Minibinder design against a DUF1963 domain-containing protein

The target, a DUF1963 domain-containing protein from Actinomycetes: MQPWWQIPLEAAARREHGRDLRVQLEIDLLVYRVPIEVRGRRDPVPVAVYFFARPPYDCWGLPPEEYPRVIADRGRPSPHRMPEDNALCLYYPRSPVGQRWRPELGLLALLDLTRDHLFFEDHWWATGGRRGGVWLGDEQPHGFPRKAA

The starting 65-residue minibinder: MPFFFESAEEARRWFERNGYEVVALYRVAPDADLDDFDPPEPDSAVYQYRHNGEAFIFIIRPRRA

The two are predicted to dock like this:
């Protein structure tokens, strides 16, 4: 049985990326793979978006389809990535619904967040990284924890 | 809810019900690389289906009038 949101989810991304969008379907896993352009990078970045039926990571109370795992490049560990696998921390899952991604917004919107996150991270590294780097994105809407712990 | 088809035939029917045409279907090794399959047209897509040690590659496109 396929989720009701899958066809609407991928429609805009398929129009934008065409045959570059690849899909893997398994009984408990849906993966979208697509190279994306990021400002300042010479080569397209391979991105994989994983929708697990039973995620092996904490979803912070969200249903699995509202917190997919996004892997992009093999970048260095940073405060804007999950420490376990360097997955991108694109939005804070406990933010109000209007400040986070949901399947109804579509895969292309998630890929746009991914592109922006990689650009913000590149800028952060270029401006100092852990030693005073500047993050151009909003910390809460782009997956930063609210707590200073 | 889980994402799945119970068989390759169920997957074919689902694509066809949802406005796609399956233009090719390959039975492949479970570890086959999706990047080895190039869709013939810009509006085509590559889907890999895996179940019980079997894998299939579907090449699909929007149904033409």
């Amino acid at each position: 049985m396929q989720p009701w949101w899958q066809i609407p989810l991928e429609a805009a991304a398929r129009r934008e990326h065409g045959r570059d969008l690849r899909v893997q379907l398994e009984i408990d896993l849906l993966v979208y793979r697509v190279p994306i352009e990021v400002r300042g990078r010479r080569d397209p970045v391979p991105v994989a978006v994983y929708f697990f039926a039973r995620p092996p990571y904490d979803c912070w109370g969200l249903p699995p389809e509202e917190y997919p795992r996004v892997i992009a490049d093999r970048g260095r560990p940073s405060p804007h990535r999950m420490p376990e696998d360097n997955a991108l921390c694109l939005y804070y899952p406990r933010s109000p619904v209007g400040q986070r991604w949901r399947p109804e917004l579509g895969l292309l919107a998630l890929l746009d967040l991914t592109r922006d996150h990689l650009f913000f991270e590149d800028h952060w590294w270029a401006t100092g990284g852990r030693r005073g780097g500047v993050w151009l994105g909003d910390e809460q809407p782009h997956g930063f924890p609210r707590k200073a712990a | 809810m889980p994402f799945f088809f119970e068989s390759a035939e169920e997957a074919r029917r689902w694509f066809e019900r949802n406005g796609y045409e399956v233009v090719a279907l390959y039975r492949v090794a479970p570890d086959a690389d999706l990047d080895d399959f190039d869709p013939p047209e810009p509006d085509s897509a590559v889907y890999q289906y895996r179940h019980n040690g079997e894998a299939f590659i579907f090449i699909i496109r929007p149904r033409r009038a």

The site on the target comprised a helical stretch from Trp5 to Arg15, a strand from Arg22 to Glu26, neighboring loops and the strand residues Leu29, Leu30, Phe51 and Phe52. All structures and binding effects here were computed, and none was measured. Each step mutated the best design so far and was compared with it.

Step 1. P2G/P40A replaced two loop prolines in the starting binder, whose placement on the target was uncertain. With both mutations in place, predicted binding was stronger, and the pair was kept. Gly2 grazed target Ile27, and Ala40 made a backbone hydrogen bond to target Arg19. Removing prolines may have let the loops adapt, though neither mutation was tested alone.

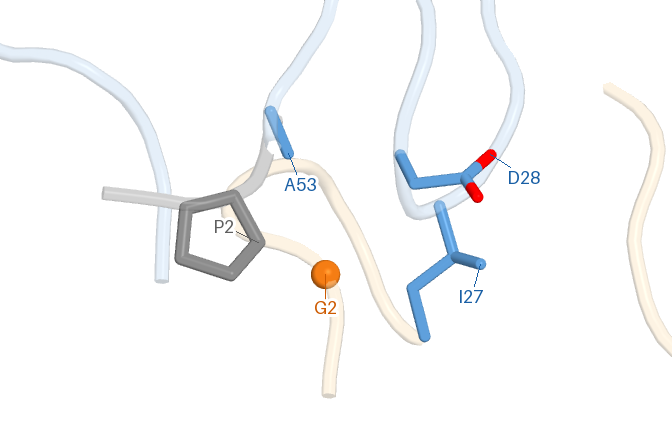
P2G near target Ile27, Asp28 and Ala53, with the old side chain gray, the new one orange and target residues blue. Here and below, any dashes link polar atoms that lie close in one sampled model; the text counts only contacts that most of the models share.

Step 2. Y49K changed a tyrosine in the binder's second strand that only brushed target Leu25. Predicted binding fell sharply, and the mutation was dropped. The binder could no longer be placed reliably, perhaps because a long, positively charged side chain was poorly suited to lie beside leucine.

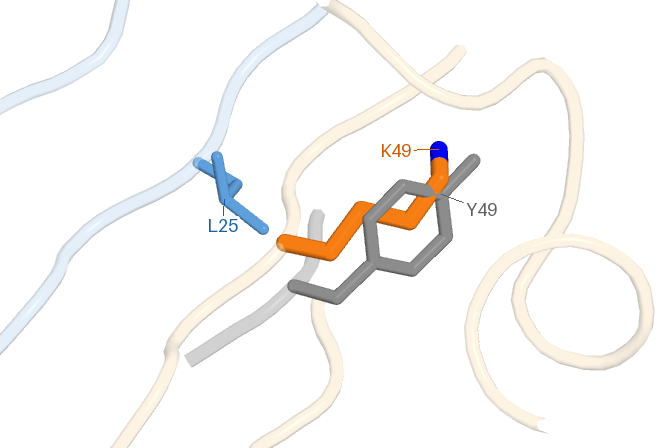
Y49K beside target Leu25.

Step 3. Y49N changed the same tyrosine near target Leu25 to a small, neutral amide. This variant likely ranked above the best design so far, and replaced it. Asn49 still only skimmed Leu25, but binder Phe3 gained backbone hydrogen bonds with target Gln2 and Glu26, and binder Phe4 settled against Glu26. The benefit may therefore have been indirect, through better seating of the binder's N-terminus.

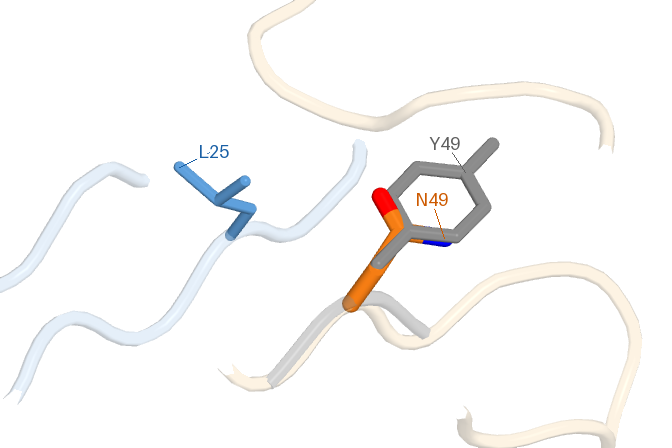
Y49N beside target Leu25.

Step 4. W14Y/P62E changed a helix tryptophan that lay against target Gln2, Gln6 and Ile7, and a third-strand proline without a lasting target contact. Predicted affinity improved, and both were carried forward. Tyr14 retained Gln2 and Ile7, while Glu62 formed a salt bridge with target Arg15. Binder Phe15, Phe58 and Ile60 gained packing with target Ile7, Leu25 and Arg14, respectively, although hydrogen bonds from binder Phe3 to target Ile27 and binder Gln48 to target Gln24 disappeared. The charge pair plausibly helped, but the two mutations' contributions were not separated.

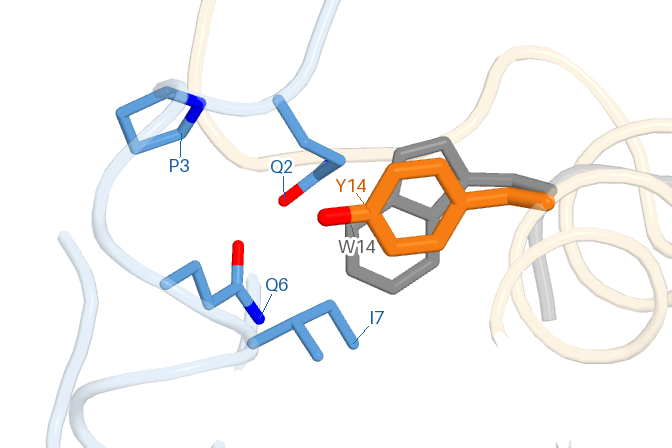
W14Y among target Gln2, Pro3, Gln6 and Ile7.

Step 5. F58Y added a hydroxyl to the third-strand ring resting on target Leu25. The computed outcome was a large loss, so Phe58 stayed. Tyr58 held no steady target contact and binder Phe15 left target Ile7, although binder Gln48 regained its bond to target Gln24. A polar group was probably costly in this hydrophobic patch.

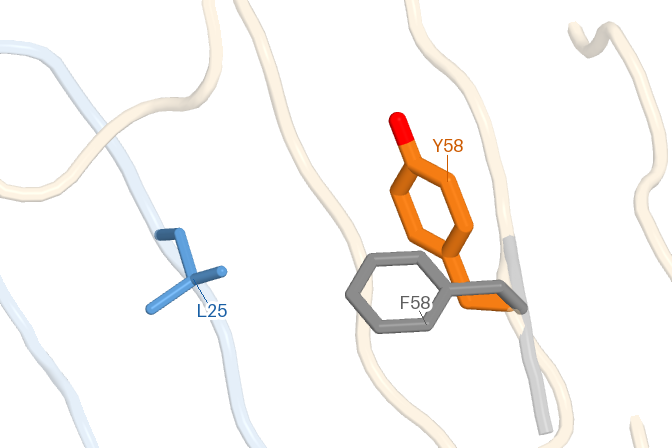
F58Y near target Leu25.

Step 6. A45Y enlarged a second-strand alanine that sat against target Arg14. The variant was predicted to underperform the best design so far and was set aside. Tyr45 reached target Gly18 as well as Arg14, and the Gln48 bond to target Gln24 returned, but binder Ile60 lost Arg14. The ring may have crowded out existing packing.

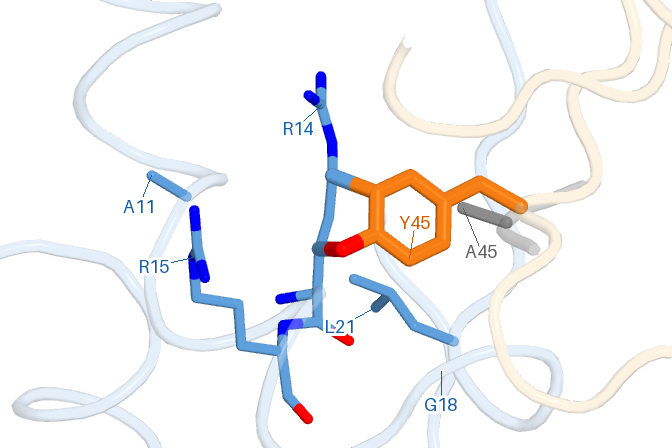
A45Y among target Ala11, Arg14, Arg15, Gly18 and Leu21.

Step 7. E62Y replaced the glutamate paired with target Arg15. With tyrosine in place, predicted binding was far weaker, and Glu62 was retained. Tyr62 made only glancing contact with Arg15, suggesting that the negative charge mattered and a neutral ring could not stand in for it.

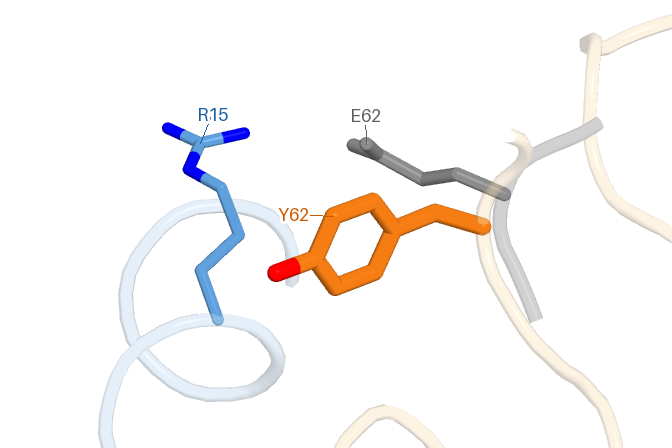
E62Y beside target Arg15.

Step 8. F4A trimmed a loop phenylalanine that contacted target Glu26 and Ile27 and made a backbone hydrogen bond to target Gln2. Predicted binding rose, and the mutation was adopted. Ala4 kept its packing with Glu26 and now paired with it backbone to backbone, while binder Phe3 recovered its backbone bond with target Ile27. The smaller side chain probably let the two main chains align.

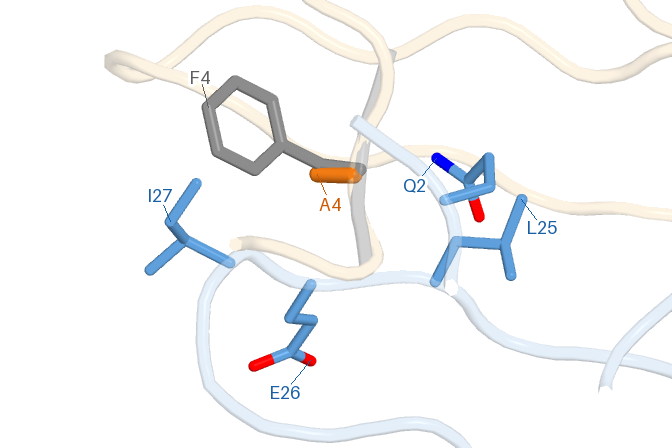
F4A near target Gln2, Leu25, Glu26 and Ile27.

Step 9. L34F changed a loop leucine that leaned on target Arg22 and made a backbone hydrogen bond to it. The variant likely ranked alongside the best design so far and was not kept. Phe34 preserved both interactions and also reached target Val23 and Gln24, so touching more of the target was apparently not enough.

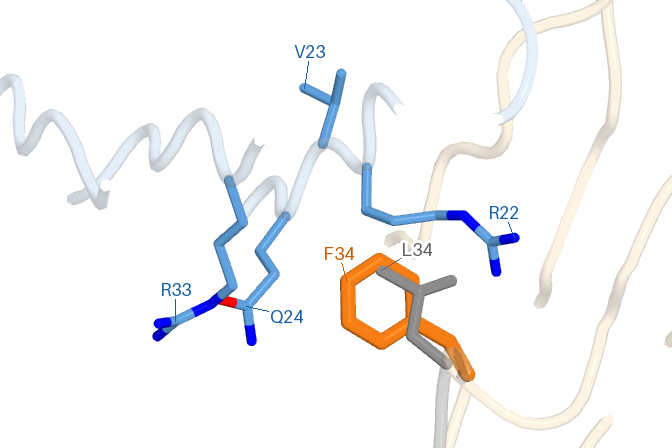
L34F near target Arg22, Val23, Gln24 and Arg33.

Step 10. S44L changed a loop serine whose backbone was hydrogen-bonded to that of target Arg19. Predicted affinity showed no real change, and Ser44 stayed. Leu44 made the same bond, as might be expected for a contact that did not involve the side chain.

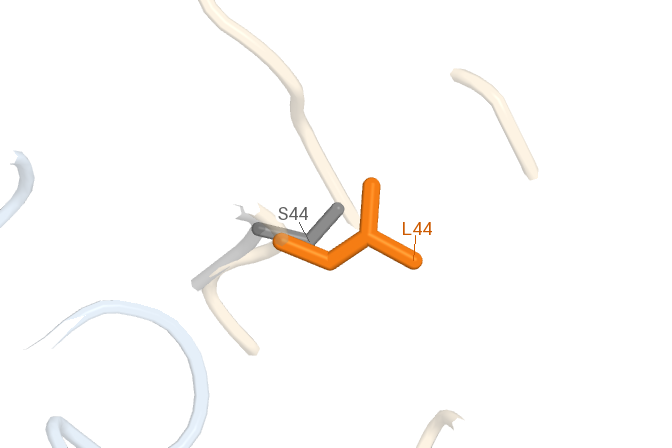
S44L, with no target residue near enough to be drawn.

Step 11. F15I/F58D replaced a helix phenylalanine touching target Ile7 and the strand phenylalanine touching target Leu25. The modelled outcome was a heavy loss, and both were discarded. No dependable bound arrangement remained. A charge at position 58 was a plausible cause, since even a hydroxyl had fared badly there, but Ile15 may also have contributed.

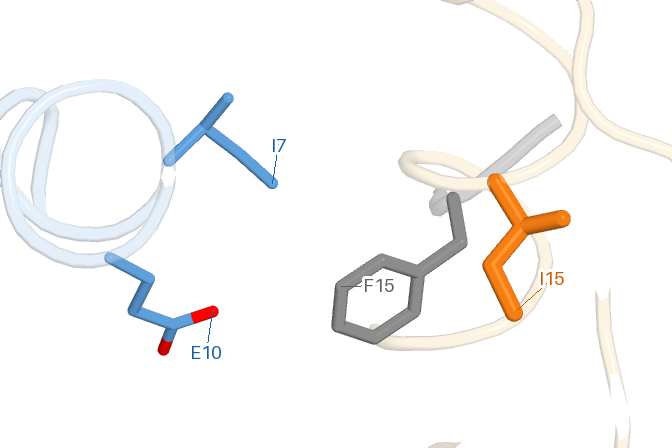
F15I near target Ile7 and Glu10, with the variant laid onto the earlier design's pose.

Step 12. L34I swapped the leucine against target Arg22 for its beta-branched isomer. This variant was predicted to outbind the best design so far and took its place. Ile34 kept the Arg22 interactions and added packing with target Gln24. Binder Asp35 gained a salt bridge with Arg22, Gln48 hydrogen-bonded to Gln24 again, and Asn49 closed onto target Leu25. Because Phe34 had also reached Gln24 without benefit, the advantage may have come from how isoleucine shaped the loop.

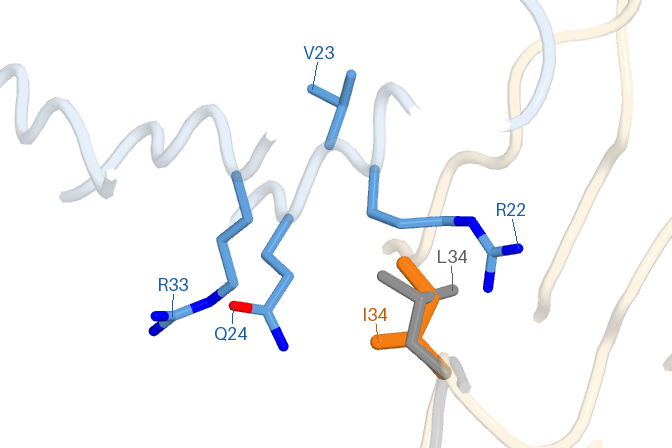
L34I near target Arg22, Val23, Gln24 and Arg33.

Step 13. F37Y/Y47W changed a loop phenylalanine with a backbone hydrogen bond to target Arg22, and a second-strand tyrosine that hydrogen-bonded to target Glu10 and Arg14 while lying against Glu10 and Val23. With these mutations, predicted binding was much weaker, and neither was kept. Tyr37 retained its bond, whereas Trp47 kept the packing and reached target Leu25 but lost the hydrogen bonds. Binder Phe15, Asp35 and Val46 also lost their links to target Ile7, Arg22 and Leu21, respectively. Removing the Tyr47 hydroxyl was a likely cause, although it was not isolated.

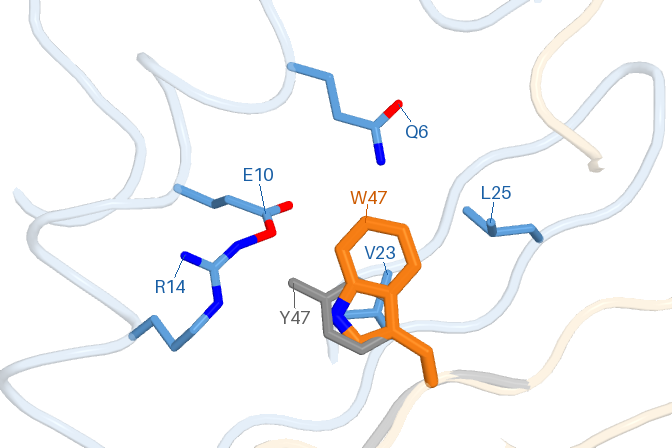
Y47W among target Gln6, Glu10, Arg14, Val23 and Leu25.

Step 14. S44A removed the hydroxyl from the serine whose backbone met target Arg19. Predicted binding stayed flat, and serine was again retained. Ala44 kept the backbone bond, consistent with the tolerance seen for leucine.

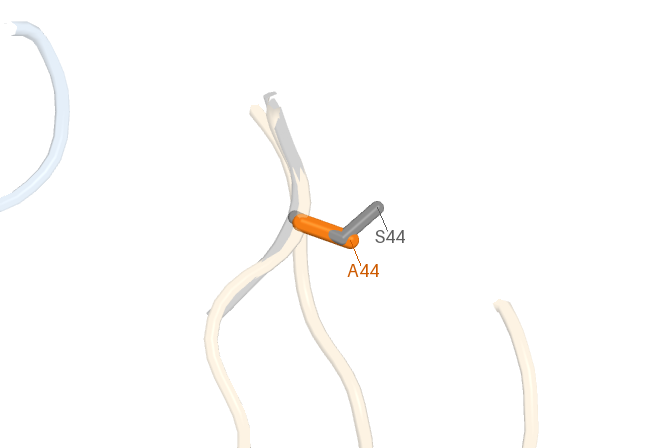
S44A, with no target residue within drawing range.

Step 15. P39R replaced a loop proline that nestled against target Arg19 and made a backbone hydrogen bond to it. The variant likely ranked far below the best design so far and was rejected. Arg39 found no stable contact, binder Ala40 lost its bond to Arg19, and binder Ile34 lost its bond to target Arg22 and its packing with Gln24. Repulsion from the target's arginines, loss of proline's rigidity, or both could have unseated the loop.

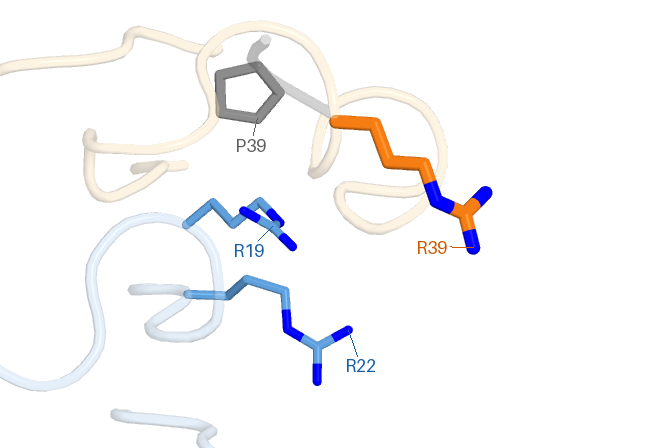
P39R near target Arg19 and Arg22.

Step 16. E41P replaced a loop glutamate that lightly touched target Arg19. Predicted affinity declined, so Glu41 stayed. Pro41 remained marginal to Arg19. Binder Gly2 and His51 gained contacts with target Met1 and Ile27, but binder Pro39 lost its bond to Arg19 and Asn49 its packing with target Leu25. Proline may have distorted the loop, and it also removed a negative charge near arginine.

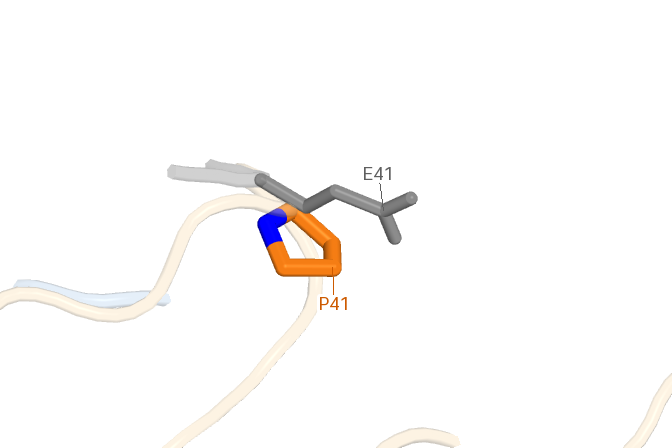
E41P, with no target residue close enough to appear.

The best design overall came from step 12 and carried P2G/F4A/W14Y/L34I/P40A/Y49N/P62E. It had a confidently modelled interface and was predicted to bind far better than the start.

Its sequence: MGFAFESAEEARRYFERNGYEVVALYRVAPDADIDDFDPAEPDSAVYQNRHNGEAFIFIIRERRA

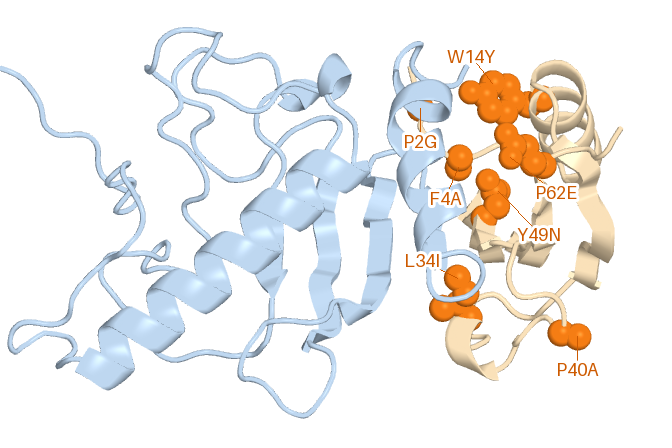
The whole final complex, with the target pale blue, the binder pale orange and side chains that differ from the start as orange spheres.

The predictions favored a binder whose Val46, Gln48 and Arg50 paired backbones with the target from Leu21 to Leu25, with Tyr47 hydrogen-bonding to target Glu10 and Arg14. Binder Phe3, never mutated, lay in a largely hydrophobic patch including target Trp5, Leu29, Leu30, Phe51 and Phe52. Binder Tyr14 and Phe15 covered target Ile7, and Phe58 supplied a nonpolar ring for target Leu25. Charges were complementary, with binder Glu62 meeting target Arg15, Asp35 and Asp38 meeting target Arg22, and Arg50 meeting target Glu26.

Elsewhere on the binder, the predictions favored small side chains at positions 4 and 45, a compact neutral one at 49, isoleucine at 34 and proline at 39, while 44 tolerated every residue tried. They argued against positive charge at 39 or 49, polar groups at 58, proline at 41 and giving up the acid at 62.